# Side-chain swaps in a minibinder against a DUF934 domain-containing protein

Target, a DUF934 domain-containing protein: MAPLIDQHGLVRSDPWRCIGSAEELDEACKADNQHLILSVSLWQAYGQRLRERDHSVGVWLGPEDEPEQLAPVLASLPIIAVQFTTFTDGRGYSLGRILRERMGYAGEMRAVGDILRDQIYLLHKCGFSSFALRADQSPEEAVAALKDFSWSPLVGRQTGN

Starting minibinder: SRFYLINSIYNIKTKEEVEKLLEELKKEIKKAKKEGDDDYFYAATLFFIILFRRHKPILEKKFKERSEEVEKLLEER

This is the structural model for those sequences.
């Protein structure tokens, strides 16, 4: 089970489920999952209809997705996940910075995929507010790493003082 | 390449080797920033952070200086 970290430490309960295919969407709806993070293509096809049916709907972006596609609905998205295919890929940081700083996204921004505890500091500086680490990462070491250089809350109330 | 940098980080044994690679990475970060290569800028910055944090005992007093350098590089964009 992959650890999920935010500014307060280890997240005990996470309602969000990432959905990458129509088959996964159907399964999630049958299971009555109310909190769905859809790939861009699934969000384009089903996102509005799910929100009209009282689901909470977020979007996840891969490294090649263009964040400007979200501009018309950005203020209404409760969560955006950004996928890192490898921990050495710089594109996810750029996406996060664009969403947070250029486009003004104010909701939860989650780093997912190949995420190591070593990345938490830089992710935070790029505007990420939660971190879904690889399953092989120690939750205790990840929380300690966050506290080691987390000088301010992540929720957008303070710059990097 | 990024593969080269990963191997270098894990093979470093002395303070001189750590400091030399930190200075090389800082040059790469500044070059990437000037050229507008944001993807490489963040990749190189990540390696800079990993390098000085994983060698914290060797760096001792310089650790804080390197942390402050990262903050400045990120703020200048």
């Amino acid at each position: 089970m992959a650890p999920l970290i935010d500014q307060h430490g280890l997240v005990r309960s996470d309602p969000w489920r990432c959905i990458g295919s129509a088959e996964e969407l159907d399964e999630a709806c049958k299971a009555d999952n109310q909190h769905l993070i859809l790939s861009v293509s699934l969000w384009q096809a089903y996102g509005q209809r799910l929100r009209e049916r009282d689901h909470s709907v977020g979007v996840w972006l891969g490294p090649e997705d263009e964040p400007e596609q979200l501009a018309p609905v950005l203020a209404s998205l409760p969560i955006i996940a950004v996928q890192f295919t490898t921990f050495t890929d710089g594109r996810g940081y750029s996406l996060g910075r664009i969403l947070r700083e250029r486009m003004g996204y104010a909701g939860e921004m989650r780093a997912v995929g190949d995420i190591l505890r070593d990345q938490i500091y830089l992710l935070h500086k790029c505007g990420f507010s939660s971190f879904a680490l690889r399953a092989d990462q120690s939750p205790e070491e990840a929380v300690a790493a966050l506290k080691d250089f987390s000088w301010s809350p992540l929720v957008g109330r303070q710059t990097g003082n | 390449s990024r593969f080269y940098l990963i191997n270098s980080i894990y093979n470093i044994k002395t303070k001189e080797e750590v400091e030399k690679l930190l200075e090389e990475l800082k040059k790469e970060i500044k070059k990437a920033k000037k050229e507008g290569d944001d993807d490489y800028f963040y990749a190189a910055t990540l390696f800079f952070i990993i390098l000085f944090r994983r060698h914290k005992p060797i760096l001792e007093k310089k650790f804080k200086e390197r942390s402050e350098e990262v903050e400045k590089l990120l703020e200048e964009r």

All structures and changes in binding described here come from computation, not from measurement.

## 1. I50N and R77E

In the starting binder, the first baseline, Ile50 rests against target Asp118, while Arg77 pairs with target Glu101 and lies against the like-charged Arg97. With both swapped, predicted affinity is far lower. The design cannot be placed reliably on the target, so its contacts are unknown. Asparagine may cost both packing and helix stability, but neither swap is tested alone.

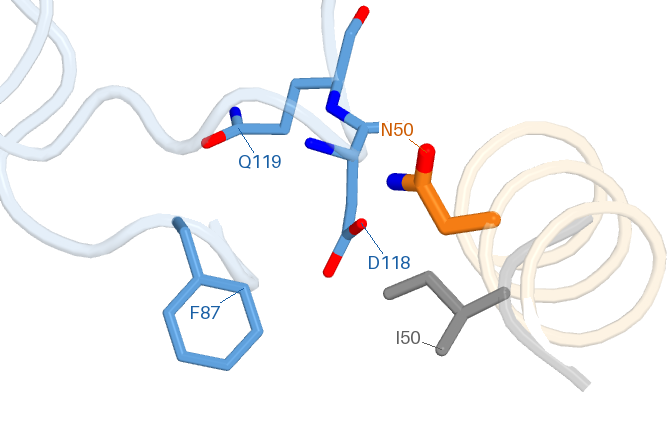
I50N laid onto the baseline pose, with the old side chain in gray, the new one in orange, and target Phe87, Asp118 and Gln119 in blue. The close-ups each come from a single predicted structure, whose polar contacts are dashed; the description keeps to bonds found in a majority of the models.

## 2. F52L

Binder Phe52, in helix 3, has no lasting contact with the target. Leucine here is predicted to be helpful, and this design becomes the baseline. Leu52 finds no regular partner either, and binder Thr45 loses touch with target Leu122. The contacts do not explain the gain; the smaller side chain may fit better within the binder.

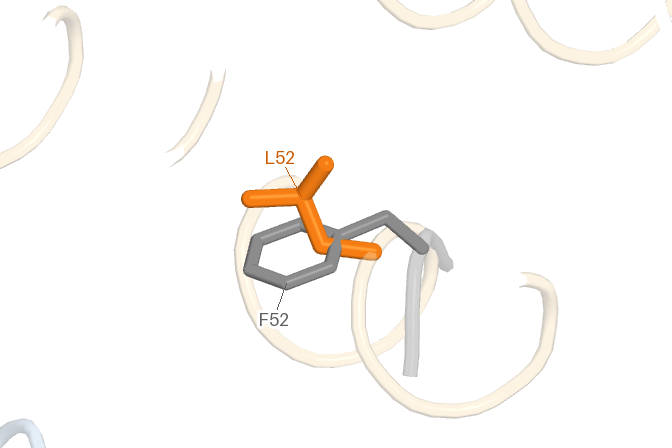
F52L, with no target residue near enough to be drawn.

## 3. Y42H and F63M

Binder Tyr42, in helix 3, sits among target Tyr93, Ser94, Leu122 and Cys126 and hydrogen-bonds to Arg97. Phe63, in helix 4, meets target Trp151. Together the swaps are expected to hurt. His42 bonds to target Ser94 instead and no longer reaches Leu122 or Cys126, while Met63 leaves Trp151 and only grazes target Pro153 and Leu154. Reduced aromatic packing at either site could be responsible.

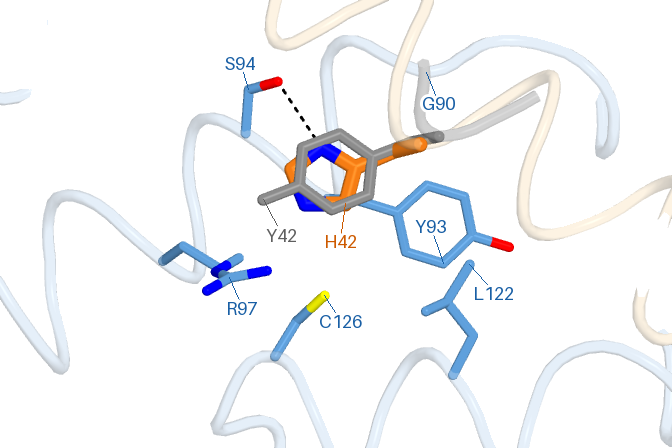
Y42H among target Tyr93, Ser94, Arg97, Leu122 and Cys126.

## 4. K56V and R77E

Binder Lys56, in helix 3, has no consistent partner, and the terminal Arg77 lies near target Arg97. Predicted affinity is lower for this pair. Neither new residue holds a target contact, so the charge reversal yields no salt bridge to Arg97. Valine's poor fit to helices is a possible cause that the contacts cannot confirm.

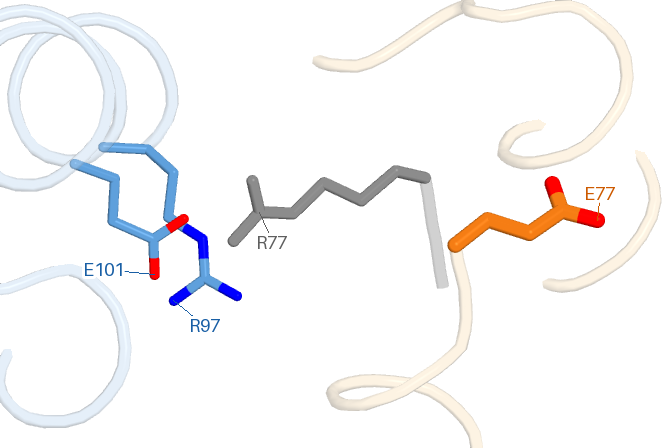
R77E with target Arg97 and Glu101.

## 5. L46R and K56R

Binder Leu46, in helix 3, nestles against target Phe87, Gln119 and Leu122, whereas Lys56 makes no regular contact. The two arginines are predicted to be very harmful. Arg46 keeps Phe87 and Gln119 but loses Leu122, and Arg56 just brushes target Asp148. A likely cost is placing a charge in the largely nonpolar site around position 46.

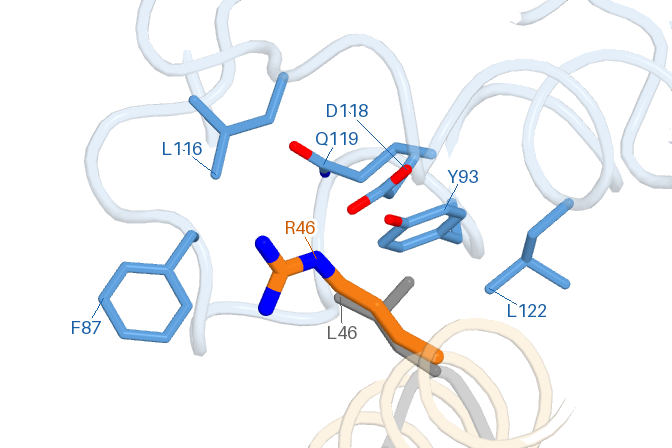
L46R among target Phe87, Tyr93, Asp118, Gln119 and Leu122.

## 6. L51A and R77Q

Binder Leu51, in helix 3, does not engage the target, and Arg77 still sits near the positive target Arg97. Predicted affinity is higher, and both swaps join F52L in the baseline. Ala51 stays out of contact, and Gln77 lightly touches Arg97. Elsewhere, binder Asp39, Thr45 and Ile49 pick up target Ser94, Leu122 and Phe149, respectively, while binder Arg54 loses its salt bridge to Asp118. Relief of repulsion may contribute, although design 4 also removed that positive charge, and Ala51 could matter as much.

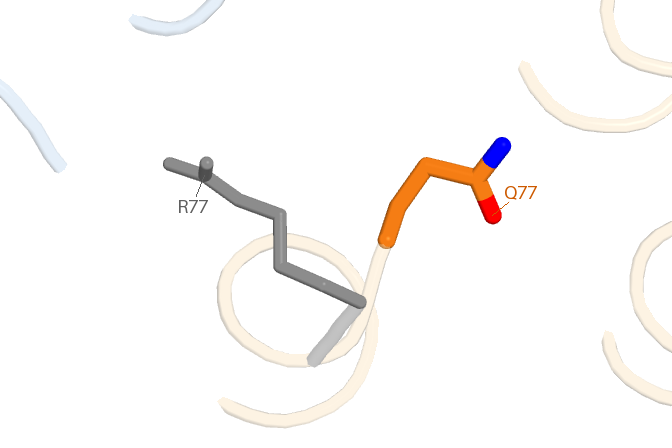
R77Q, with the old binder laid onto the new pose and no target residue near enough to be drawn.

## 7. Y42F

This swap removes only the hydroxyl of binder Tyr42, whose ring now lies against target Tyr93, Ser94 and Cys126. The change is predicted to be harmful. Phe42 keeps those neighbors and adds target Arg97 and Leu122, so lost packing is an unlikely cause. The hydroxyl seems to matter, perhaps through the hydrogen bond to Arg97 seen in earlier baselines, though not in the current one.

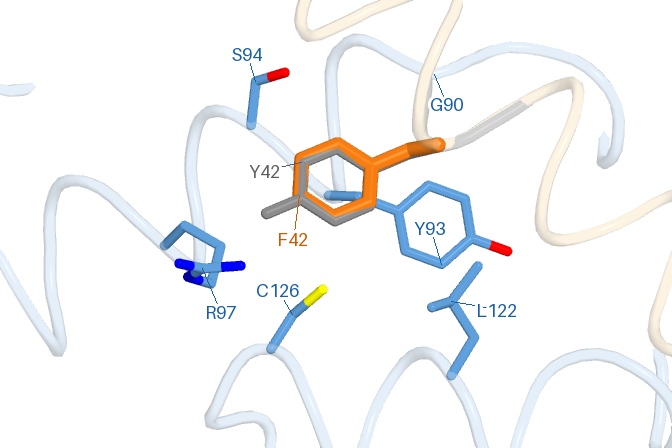
Y42F among target Tyr93, Ser94, Arg97, Leu122 and Cys126.

## 8. K64L and L74W

In binder helix 4, Lys64 has no stable partner, and Leu74 fits against target Tyr121, Leu122 and Lys125. The design has much lower predicted affinity. Trp74 reaches target Arg97 and Cys126 but gives up Tyr121, and binder Thr45 parts from Leu122. The bulky indole may crowd this patch, or Leu64, which makes no target contact, may be unfavorable for the binder itself.

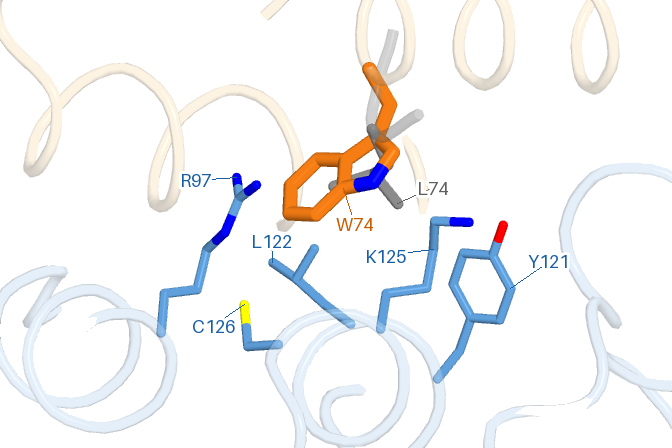
L74W with target Arg97, Tyr121, Leu122, Lys125 and Cys126.

## 9. F3Y and L46P

Binder Phe3, in helix 1, skims target Thr88, and Leu46 contacts target Phe87 and Gln119. These swaps are expected to hurt badly. Tyr3 behaves much as Phe3 did, while Pro46 trades the leucine's partners for target Tyr93 and Leu122. Proline is the likelier cause, since it lacks the backbone hydrogen-bond donor that a helix needs.

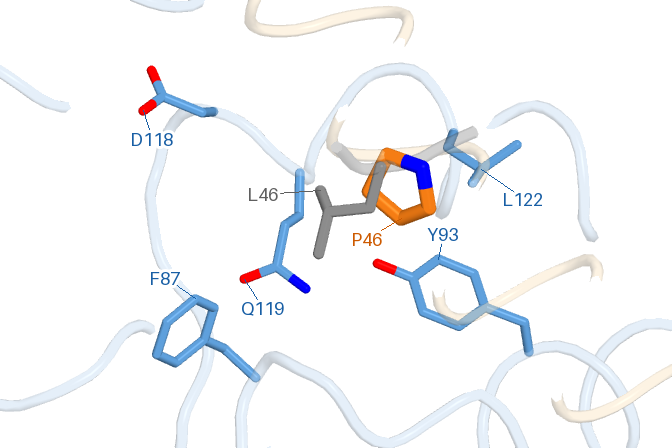
L46P among target Phe87, Tyr93, Gln119 and Leu122.

## 10. E75D

Binder Glu75, near the end of helix 4, makes no persistent target contact. Shortening it is predicted to be harmless but no real help, and the baseline stands. Asp75 forms a salt bridge with target Lys125, while binder Thr45, Ile49 and Arg53 lose contact with target Leu122, Phe149 and Asp118, respectively. The gains and losses may simply cancel.

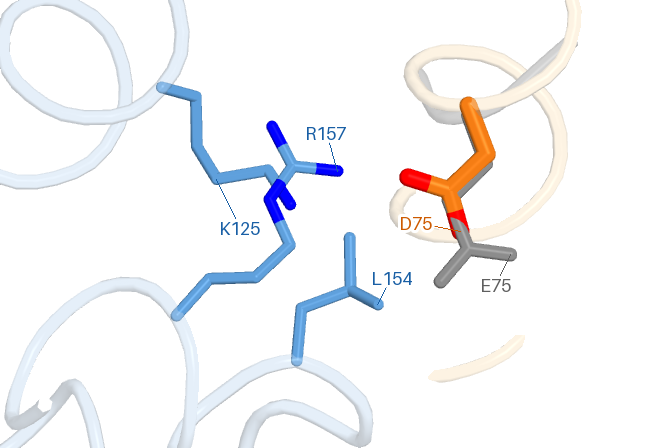
E75D with target Lys125, Leu154 and Arg157.

## 11. L46M and E71S

Binder Leu46 lies against target Phe87 and Gln119, and Glu71, in helix 4, only grazes target Tyr121 and Phe149. Predicted affinity is essentially unchanged, so neither swap is kept. Met46 contacts target Tyr93, Asp118, Gln119 and Leu122, and Ser71 hydrogen-bonds to Tyr121. Unlike arginine or proline, methionine is both nonpolar and suited to a helix, which may explain the tolerance, although the swaps could also offset each other.

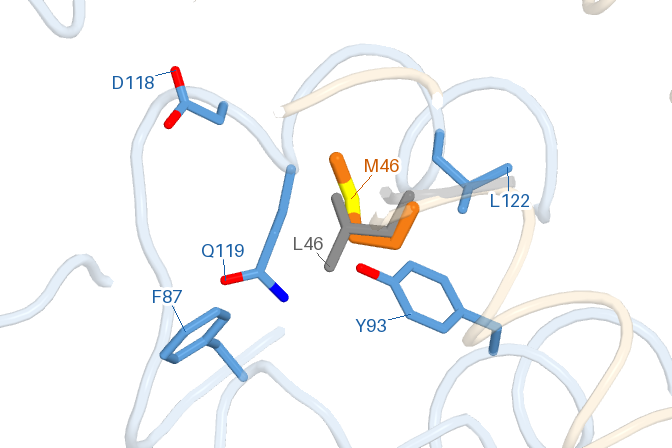
L46M among target Phe87, Tyr93, Asp118, Gln119 and Leu122.

## 12. L5Y and E71D

Binder Leu5, in helix 1, has no regular target partner, and Glu71 makes only glancing contact with target Tyr121 and Phe149. The pair is expected to help, and both swaps enter the baseline. Asp71 hydrogen-bonds to Tyr121 and forms a salt bridge with target Lys125. Tyr5 holds no contact, but nearby binder Arg2 and Ile6 regain target Thr88 and Phe87. The shorter acid may secure polar contacts that Glu71 made in the starting design and later lost, though Tyr5 could contribute indirectly.

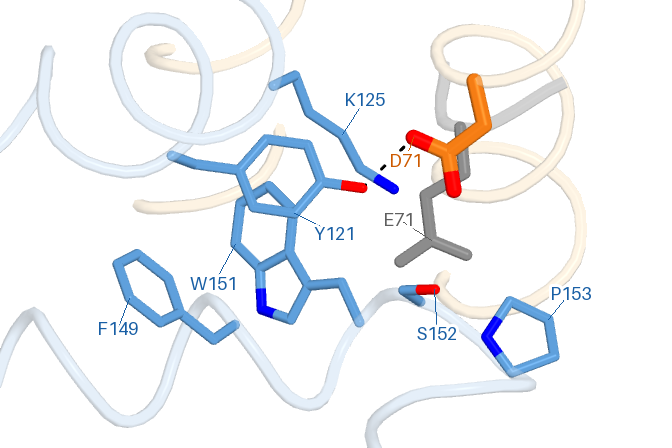
E71D with target Tyr121, Lys125, Phe149 and Trp151.

## 13. D39Y and A43Y

In binder helix 3, Asp39 hydrogen-bonds to the backbone of target Gly90 and leans on Arg91, close to the like-charged Asp89. Binder Ala43 just reaches target Thr88 and Gly90. With two tyrosines, predicted affinity is far lower. Tyr39 contacts only Asp89, Tyr43 meets Thr88, and binder Arg2 and Ile6 lose their hold. The rings are probably too large for this close approach, and the backbone bond is gone as well.

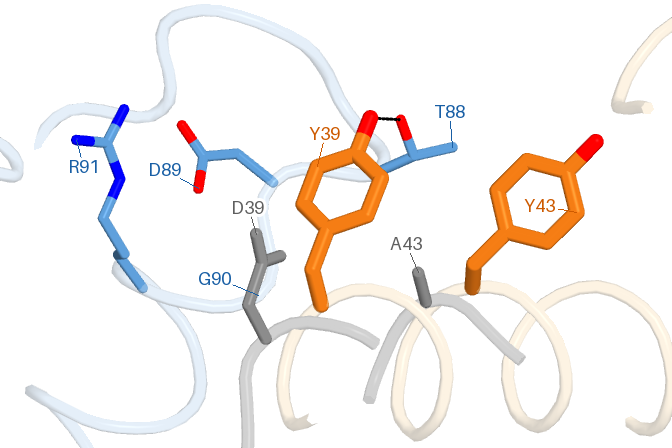
D39Y and A43Y beside target Thr88, Asp89, Gly90 and Arg91.

## 14. Y42D and K62E

Binder Tyr42 is surrounded by target Gly90, Tyr93, Ser94, Arg97 and Cys126, again with a hydrogen bond to Arg97. Lys62, in helix 4, has no lasting target contact. The combination is predicted to be strongly harmful. Asp42 touches Tyr93 and forms a salt bridge with Arg97, Glu62 stays unengaged, and the binder shifts on the target. An ion pair apparently cannot replace the ring that fills this site.

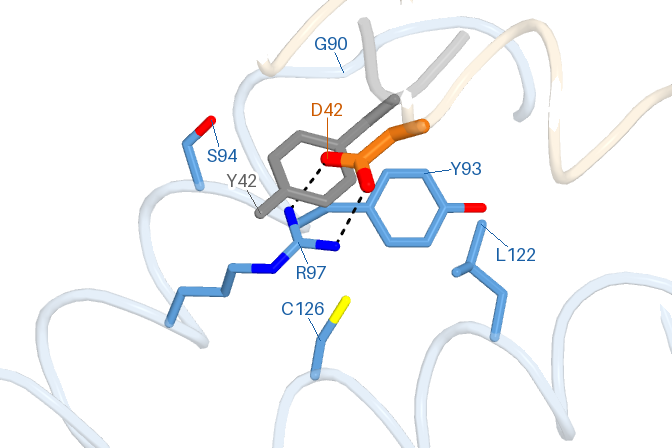
Y42D among target Gly90, Tyr93, Ser94, Arg97 and Cys126.

## 15. D39L and V70W

Binder Asp39 bonds to the target Gly90 backbone and contacts Arg91, while Val70, in helix 4, brushes target Tyr121. Much lower affinity is predicted for this design. Leu39 touches target Asp89 and Gly90, and Trp70 spreads over target Tyr121, Leu122 and Lys125, but binder Tyr42 loses Cys126, and Arg2 and Ile6 disengage. The missing hydrogen bond, wedging by the tryptophan, or both may be responsible.

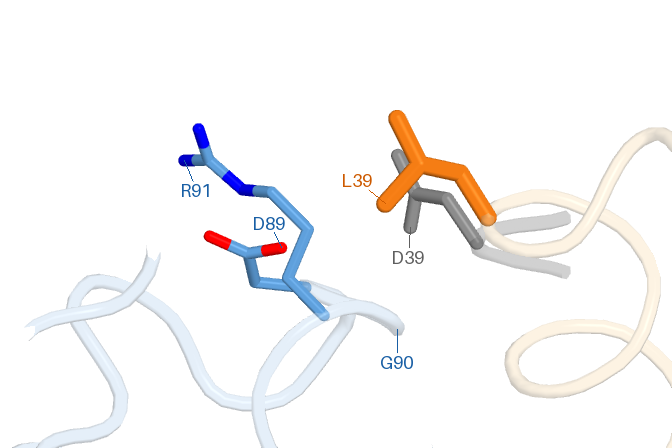
D39L beside target Asp89, Gly90 and Arg91.

## 16. T45V

Binder Thr45, in helix 3, contacts target Leu122, and valine replaces its hydroxyl with a methyl group. This swap alone is expected to hurt greatly. Val45 still meets Leu122, but binder Arg2 and Asp39 lose their bonds to the target backbone, and Ile6 leaves target Phe87. The local contact does not explain so large an effect; the hydroxyl may help set how the binder's helices sit.

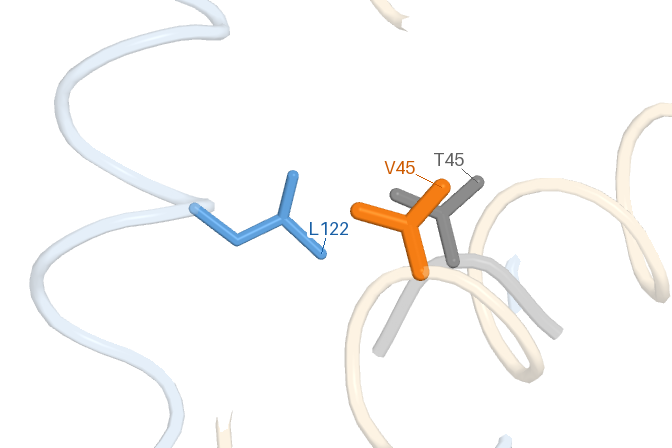
T45V next to target Leu122.

## 17. T45M and I50K

Binder Thr45 and Ile50 rest against target Leu122 and Asp118, respectively. Swapping both is predicted to be very harmful. Met45 keeps Leu122 and Lys50 adds a salt bridge to Asp118, yet binder Arg53 and Phe63 both lose target Trp151. As designs 1 and 16 also suggest, these positions may depend on the particular shape and polarity of the original side chains.

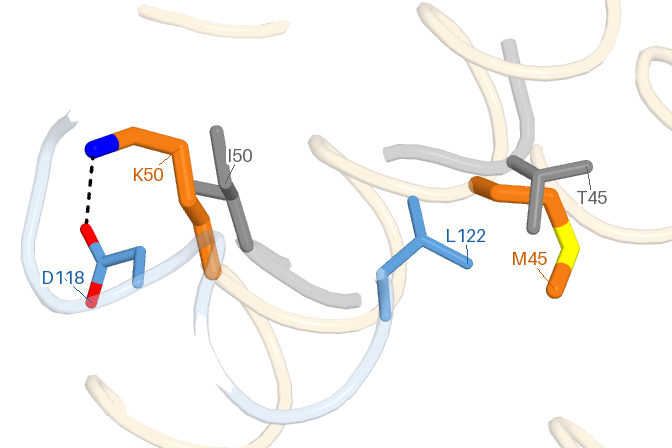
I50K and T45M with target Asp118 and Leu122.

## The final design

The best design overall is design 12: SRFYYINSIYNIKTKEEVEKLLEELKKEIKKAKKEGDDDYFYAATLFFIIALRRHKPILEKKFKERSEEVDKLLEEQ

It carries L5Y, L51A, F52L, E71D and R77Q. Its predicted affinity is far higher than that of the starting binder, and its interface is modelled with confidence.

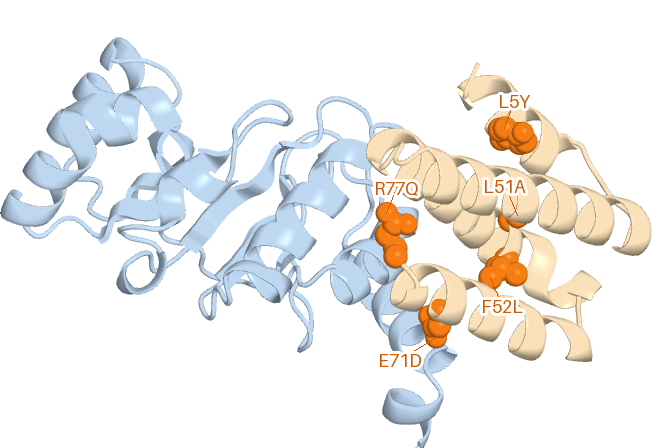
The final complex, with the target in pale blue, the binder in pale orange, and side chains that differ from the start as orange spheres.

## What the target wants from a binder

The predictions favor an interface centered on binder helix 3. Position 42 prefers tyrosine, with its ring against target Tyr93, Ser94 and Cys126 and its hydroxyl available to Arg97. Position 45 prefers threonine beside target Leu122, even over the similarly sized valine. Position 46 suits leucine, or possibly methionine, near target Gln119 and Leu122. On evidence from paired swaps only, Asp39 is best kept at the target Gly90 backbone, and Ile50 at target Asp118.

Around this core, the favored design pairs binder Asp71 with target Tyr121 and Lys125, sets Leu74 against target Leu122 and Lys125, and ends in a neutral Gln77. Binder Ile49, Leu52, Arg53, Phe63 and Ser67 gather around target Trp151, with Arg53 also bridging to target Asp118 and Asp148. Binder Arg2 and Ile6 hold the target loop at Thr88 and Phe87. Positions without a clear contact also deserve attention, as F52L shows.

The predictions disfavor designs with arginine or proline at binder position 46, large rings at 39, 43, 70 or 74, or glutamate at 77, although each of these came with a second swap. They also give little reason to trade existing packing for a new salt bridge at position 42, 50 or 75.